Engineer: The target is a regulatory helix-turn-helix LysR family protein from Pasteurellaceae.

Target sequence: MQKTDELRTIVSFIQASQAGSFTQAAEVLGLTPAAVSKNVSTLEKSLGVRLFNRTTRSLSLTNEGKQFAEQAKIAVELLTQASENLRQANIAPCQRPIATS

Starting nanobody: QVQLVESGGGLVQPGGSLRLSCAASGITLSFATAGWYRQAPGKQRELVARSILSLGTDYADSVKGRFTISRDNDKSTVYLQMNSLKPEDTAVYYCNIKGAIKSEGRVIDSWGQGTQVTVSS

In silico complex, binder last:
Amino acid sequence: MQKTDELRTIVSFIQASQAGSFTQAAEVLGLTPAAVSKNVSTLEKSLGVRLFNRTTRSLSLTNEGKQFAEQAKIAVELLTQASENLRQANIAPCQRPIATS
Amino acid sequence: QVQLVESGGGLVQPGGSLRLSCAASGITLSFATAGWYRQAPGKQRELVARSILSLGTDYADSVKGRFTISRDNDKSTVYLQMNSLKPEDTAVYYCNIKGAIKSEGRVIDSWGQGTQVTVSS
């Protein structure tokens, strides 16, 4: 089972859209540029649309890419906040420090 | 420019806890990769924990279940909660932030100066 493939493809797409470059997105993510490009292509195949225009000089979003990027960024931020709310129990257990006034 | 300041290190007994903080200025964390690395004397720097675009986290096997990375993107701060500390956790801990700036065609790859964590009885 490829339990992280879909998330990895979405994260790769978001970072590539932010950076405007597969190479720079790869640097941020700790991946190779080929891996980022493959992840984006996998996402495009899964959705049945192109998200980037494939020019020789620059990376730009298609109309579908712009719409998806906007919604994907919102979804990522919501998931992040939900995850961080759960992590708060590990950062500062309030029952002990409250006694320090 | 981007500056990273770590804090929260110190001396602690085995089994104790520490919370490291990394305050980042000059960069927005929302879509950056943030991480904690450590380096013990005579060893190479190693990944401890990494938060990728606020979605995924990676932990070194030696710290899973004991350490938790988190972030507060509004305060541009990354945290490492370290519980059940062991002597082998003794090291200098470094914060790292990577993010892309599209308008300049470059990646920010910034490191803090480090904070010492010492676990000894």

Analyst: All structures and binding effects here are predictions from modelled interfaces, not measurements.

Engineer: Numbering each chain sequentially, take L53K and L55I in the binder's CDR2. Leu53 rests on target Val11 and Leu29, and Leu55 on Leu7 and Val11. Is the pair predicted to be beneficial, detrimental or neutral?

Analyst: Detrimental, so the starting design remains our template, the best so far. The mutant has no reliable modelled pose. Placing a charge against a hydrophobic patch may be costly, though either replacement could be responsible.

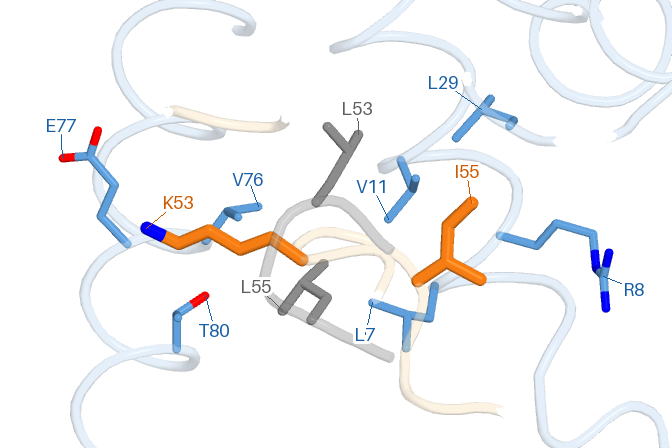
L53K and L55I overlaid on the earlier pose near target Leu7, Val11 and Leu29, with old side chains gray, new ones orange and target residues blue. Only one of the repeated predictions is pictured each time, with dashes for its possible hydrogen bonds; the text follows the consensus of the predictions, so the two can differ.

Engineer: CDR1's Ser30 grazes target Glu77, and CDR3's Lys98 grazes Glu27 and Val28. Do S30P and K98L sacrifice predicted binding strength?

Analyst: Yes, they do, and the template stays. Again no dependable pose emerges. Proline may constrain the loop, or the lysine's charge may matter near Glu27.

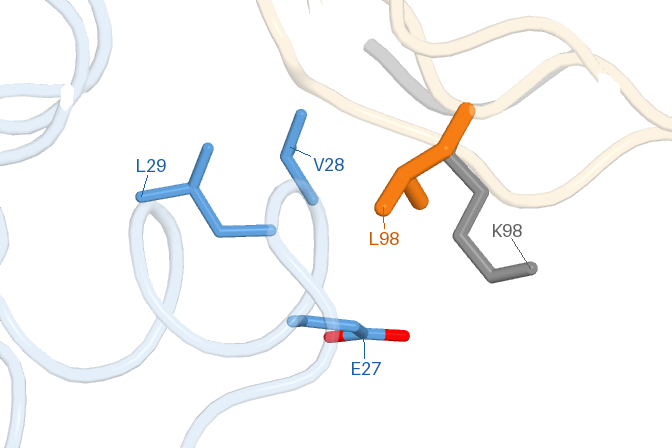
K98L overlaid on the earlier pose, beside target Glu27, Val28 and Leu29.

Engineer: Gly99 in CDR3 only brushes target Val28. Does G99N make a better binder?

Analyst: Yes, by prediction, and it becomes the template. Asn99 merely brushes Gln15 and Val28, but backbone hydrogen bonds appear from binder Arg71 to target Gln88 and from binder Lys102 to target Gln18. The benefit may be indirect, through loop shape.

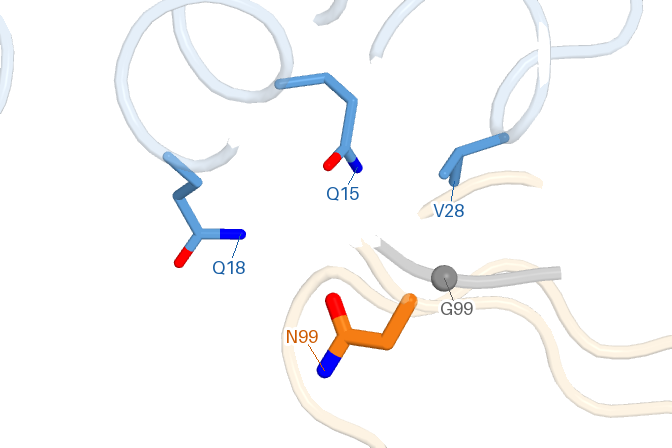
G99N with target Gln15, Gln18 and Val28.

Engineer: In CDR2, Leu53 lies against target Val11, and Ser54 touches and hydrogen-bonds to Thr80. Do L53M and S54A make the association less stable?

Analyst: No, the modelled association becomes more stable, and both carry forward. Met53 reaches target Val11, Gln15 and Val76. Ala54 meets Leu79 and bonds to Thr80 through its backbone, while binder Ser70 leaves target Arg87. Flexible methionine may fill the space between helices better, but the credit is shared.

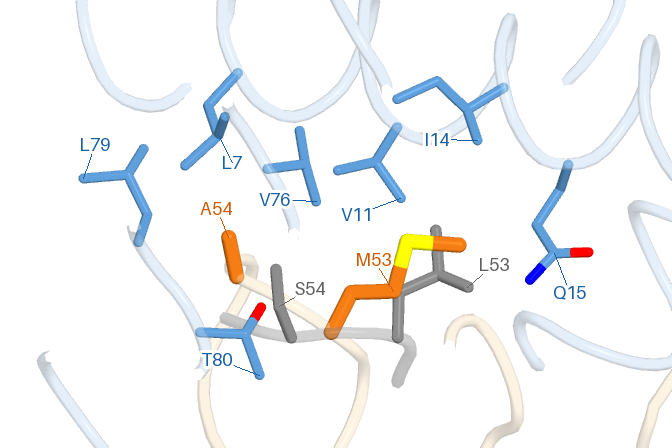
L53M and S54A among target Val11, Gln15, Val76, Leu79 and Thr80.

Engineer: CDR2's Gly56 has only a glancing contact with target Arg87. Which label fits G56I: beneficial, detrimental or neutral?

Analyst: Beneficial in the prediction, giving a new template. Ile56 settles against target Leu7, Arg8 and Val11, probably covering nonpolar surface that glycine cannot. Nearby, Met53 gains target Ile14 and takes over the Thr80 backbone bond from Ala54, while Leu55 trades Arg8 for Val76.

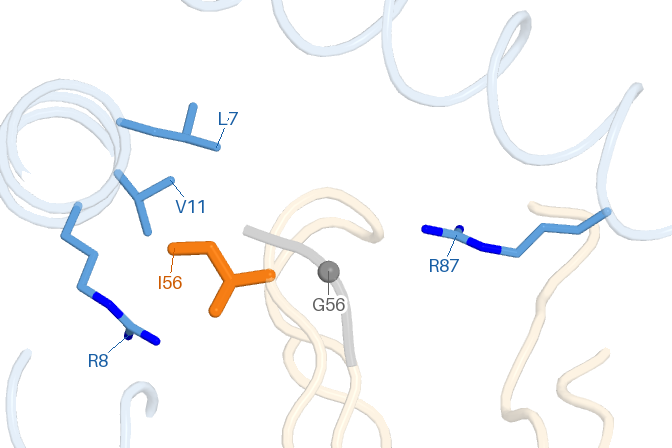
G56I with target Leu7, Arg8, Val11 and Arg87.

Engineer: Phe31 in CDR1 sits against target Ile14, Lys73, Val76 and Glu77. Does F31V sacrifice binding strength?

Analyst: Yes, predicted strength falls, so Phe31 stays. Val31 touches only Gln18, and binder Leu55 loses target Leu7. Valine seems too short to bridge the two helices as the ring does.

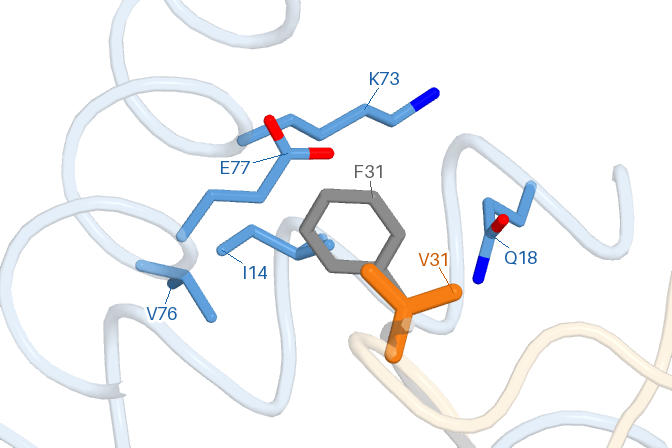
F31V with target Ile14, Gln18, Lys73, Val76 and Glu77.

Engineer: CDR3's Lys102 lies on target Ala19 and Gly20, with a backbone-to-backbone hydrogen bond to Gln18. Does K102E improve the binder?

Analyst: No, it's predicted to be no different, and the template holds. Glu102 loses Ala19 but keeps Gly20 and the bond. A backbone interaction needs no particular side chain, which may explain why charge reversal is tolerated.

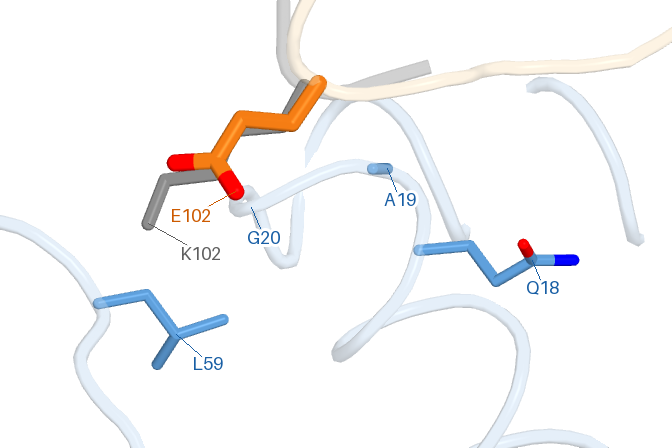
K102E near target Gln18, Ala19 and Gly20.

Engineer: Binder Ile56 covers target Leu7, Arg8 and Val11, while Ala100 in CDR3 touches Ala19. Do I56F and A100D destabilize the association?

Analyst: Yes, it is modelled as less stable, so neither is kept. Phe56 has the same partners, and Asp100 bonds to Gln15 and contacts Gln18, Ala19 and Val28. However, binder Asp58 loses its salt bridge with target Arg8. That loss, or a partly buried aspartate, could outweigh the added contacts.

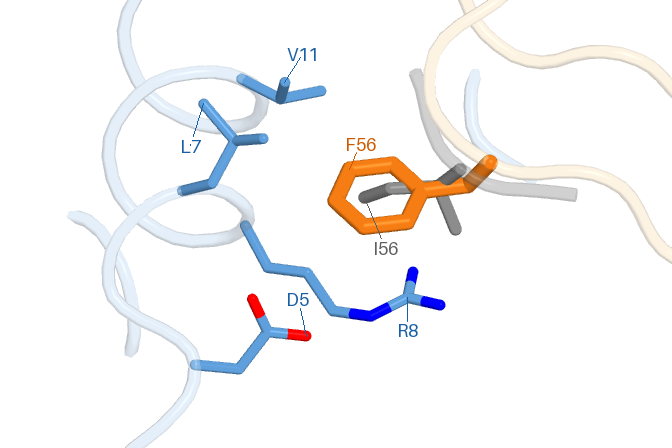
I56F with target Leu7, Arg8 and Val11.

Engineer: With binder Ala100 still on target Ala19, how would you label A100T?

Analyst: Neutral by prediction, so alanine stays. Thr100 also touches just Ala19, while binder Lys102 slips off target Ala19 and Gly20. Threonine apparently reaches nothing useful beyond what alanine does.

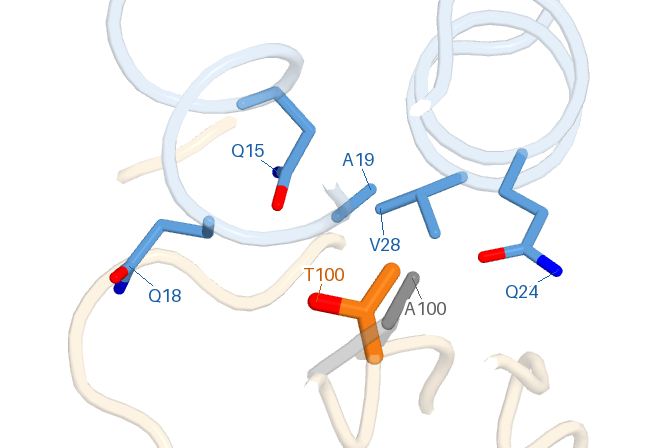
A100T with target Gln15, Ala19 and Val28.

Engineer: Binder Ala54 contacts target Thr80 and Glu84, with a backbone bond to Arg87, and Ala100 contacts Ala19. Do A54G and A100I sacrifice strength?

Analyst: No, predicted strength improves, and both enter the template. Gly54 retains only the Arg87 bond, while Ile100 spans Ala19 and Val28. Binder Lys102 leaves Ala19 and Gly20 and nears the like-charged target Lys73. Added hydrophobic coverage or a freer CDR2 backbone could explain the gain; their effects aren't separated.

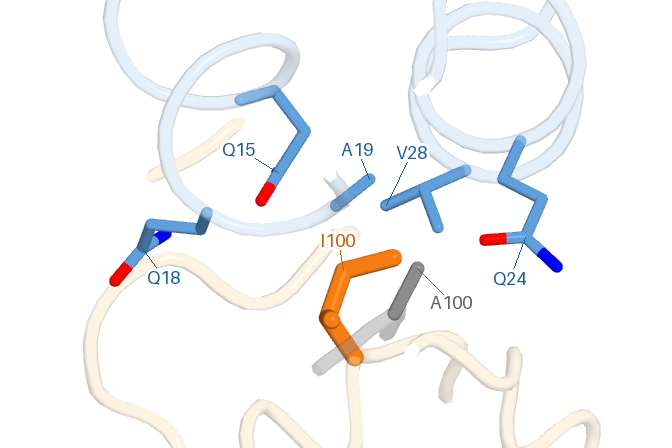
A100I with target Gln15, Ala19 and Val28.

Engineer: Thr57 in CDR2 skims target Arg87. Does T57K make a better binder?

Analyst: No, predicted binding is about the same, and we keep threonine. Lys57 puts positive charge near Arg87, and binder Ser70 loses that contact, while Ile100 gains target Gln24. Solvent may soften the repulsion.

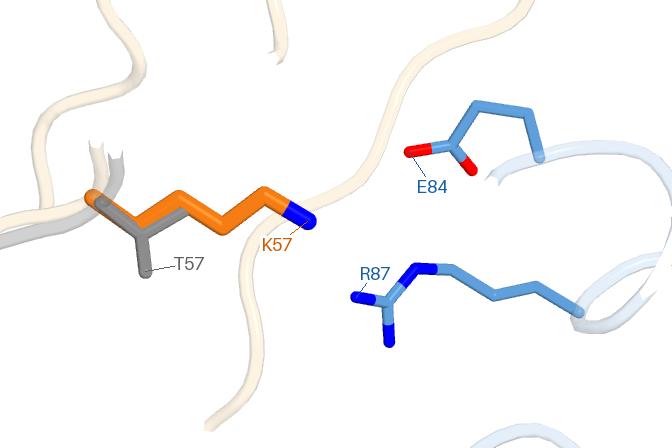
T57K near target Glu84 and Arg87.

Engineer: Binder Gly54 holds target Arg87 through its backbone. Does G54R make the association less stable?

Analyst: Yes, computed stability drops, so glycine stays. Arg54 only grazes Thr80, Ser83 and Glu84. Binder Met53 loses target Val76 and its Thr80 bond, and Leu55 loses Leu7. A bulky residue here probably displaces its neighbours.

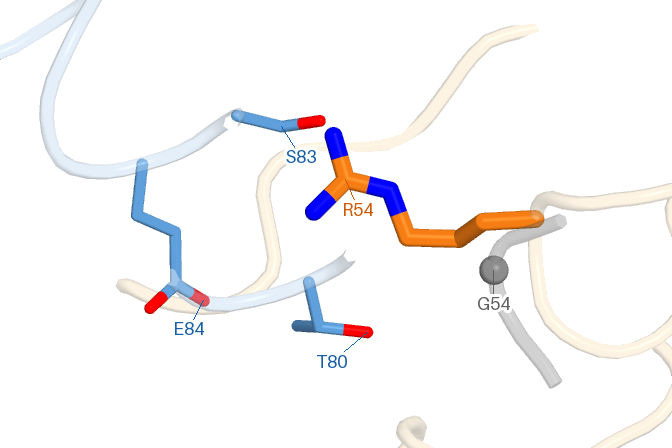
G54R beside target Thr80, Ser83 and Glu84.

Engineer: In CDR3, Ile101 has no lasting target contact, and Gly105's backbone bonds to target Gln24. Are I101V and G105R beneficial, detrimental or neutral?

Analyst: Neutral in the prediction, leaving the template unchanged. Val101 also stays clear, and Arg105 preserves the bond. Neither side chain seems to contribute much.

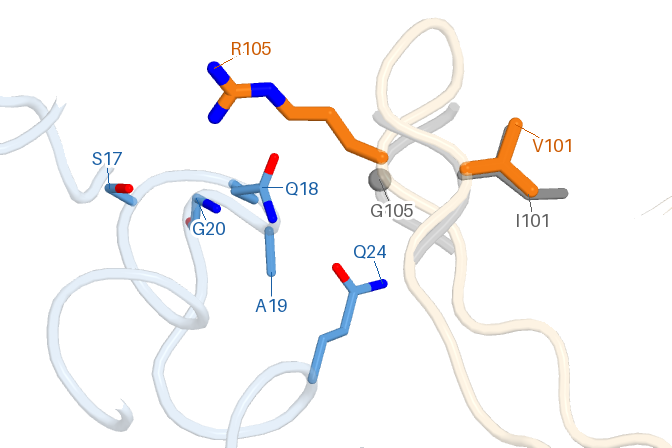
I101V and G105R near target Gln18, Ala19 and Gln24.

Engineer: CDR2's Ile52 lightly touches target Val11 and Leu29, and binder Lys98 rests on Val28. Do I52L and K98W cost binding strength?

Analyst: Yes, the predicted loss is large, and both are dropped. No trustworthy pose remains. Tryptophan may crowd the Val28 region, or leucine may reshape CDR2, but no contacts are available to decide.

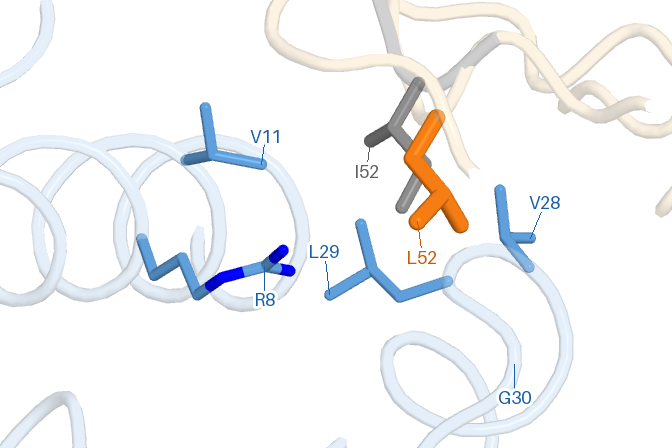
I52L overlaid on the earlier pose, near target Val11 and Leu29.

Engineer: Binder Ile100 spans target Ala19 and Val28. Does I100P give a better binder?

Analyst: No, a worse one by prediction, so isoleucine stays. Pro100 keeps both partners and adds Gln15 and Gln18, so the contacts don't explain the decline. Its ring may strain CDR3.

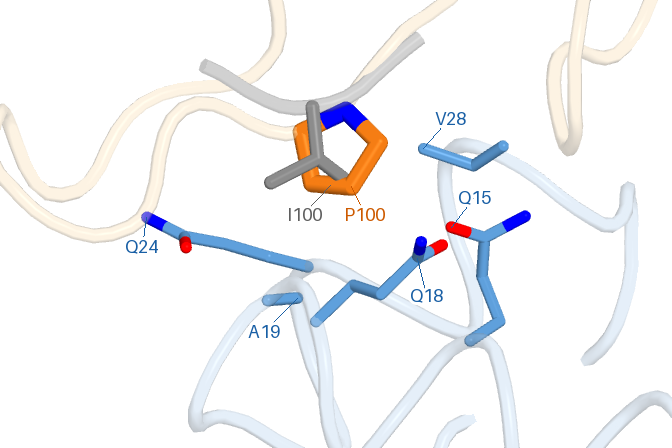
I100P with target Gln15, Gln18, Ala19 and Val28.

Engineer: Binder Leu55 nestles against target Leu7, Val76, Leu79 and Thr80, and Ile56 against Leu7, Arg8 and Val11. Do L55F and I56R make the association less stable?

Analyst: Yes, far less stable in the prediction, and the template stands. Phe55 shifts to target Arg8, Val11 and Leu31, while Arg56 sits near the like-charged Arg8. Binder Asp58 loses its salt bridge, and Phe31 and Lys98 lose target Gln18 and Val28, respectively. Bulk and repulsion together may unseat the loop.

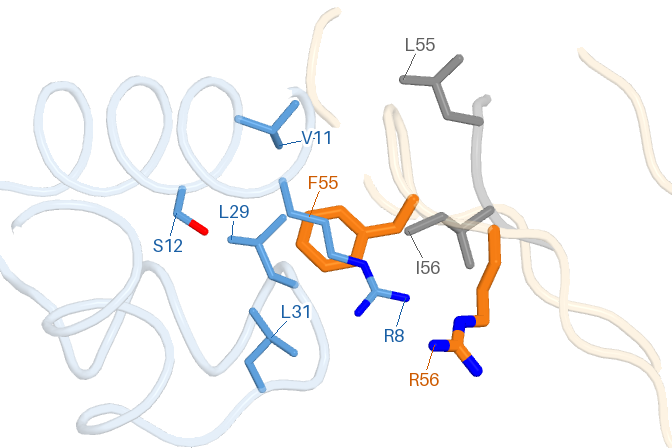
L55F and I56R near target Arg8, Val11 and Leu31, with the old binder overlaid on the new pose.

Engineer: Binder Met53 contacts target Val11, Ile14, Gln15 and Val76 and bonds to Thr80 through its backbone, while Lys98 contacts Val28. Which label suits M53L with K98R?

Analyst: Detrimental, as predicted, so neither is adopted. Leu53 keeps the bond but loses Ile14 and Val76, and Arg98 exchanges Val28 for a hydrogen bond to the Glu27 backbone. That fits methionine's reach being useful, though arginine may share the blame.

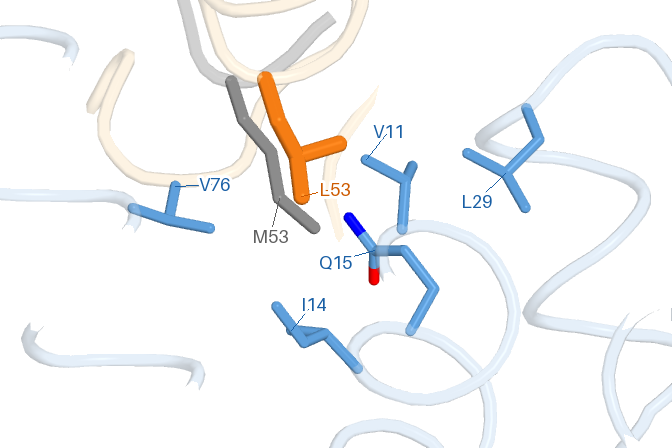
M53L with target Val11, Ile14, Gln15 and Val76.

Engineer: Ile108 in CDR3 makes no persistent target contact. Does I108L sacrifice strength?

Analyst: No, predicted strength is preserved, and the template is unchanged. Leu108 stays off the target too, so a similar side chain probably matters little, although binder Ile100 picks up target Gln24.

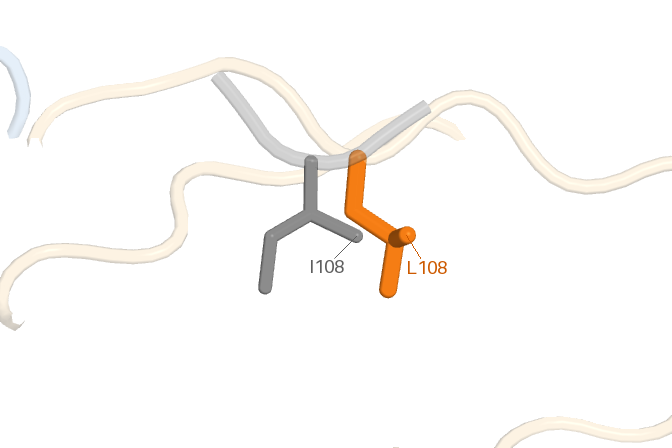
I108L, with no target residue close enough to be drawn.

Engineer: Which design comes out best overall?

Analyst: The template carrying L53M, S54G, G56I, G99N and A100I. It is predicted to bind far better than the start, with a confidently modelled interface.

Final sequence: QVQLVESGGGLVQPGGSLRLSCAASGITLSFATAGWYRQAPGKQRELVARSIMGLITDYADSVKGRFTISRDNDKSTVYLQMNSLKPEDTAVYYCNIKNIIKSEGRVIDSWGQGTQVTVSS

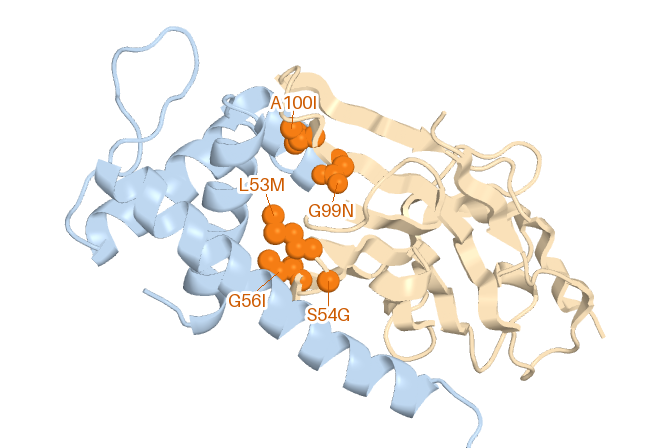
The final complex, with the target pale blue, the binder pale orange and side chains that differ from the start as orange spheres.

Engineer: What does this target want from a binder?

Analyst: The predictions favor hydrophobic coverage of target Leu7, Val11, Ile14, Val76 and Leu79, supplied by an aromatic at binder position 31, a flexible methionine at 53, and aliphatic Leu55 and Ile56. They favor a small residue at 54, asparagine over glycine at 99, and Ile100 across target Ala19 and Val28.

Around that core, binder Asp58 pairs with target Arg8, Thr33 and Val107 contact Val28, and the framework leans on Glu84, Arg87, Gln88 and Ile91. Binder positions 57, 101, 102, 105 and 108 tolerate the replacements tried.

The predictions disfavor shrinking Phe31, arginine at 54 and proline at 100. Mutants with charge at 53, 56 or 100, aromatics at 55 or 56, or a replaced Lys98 also fare worse, but each carries a second replacement, so those warnings are less certain.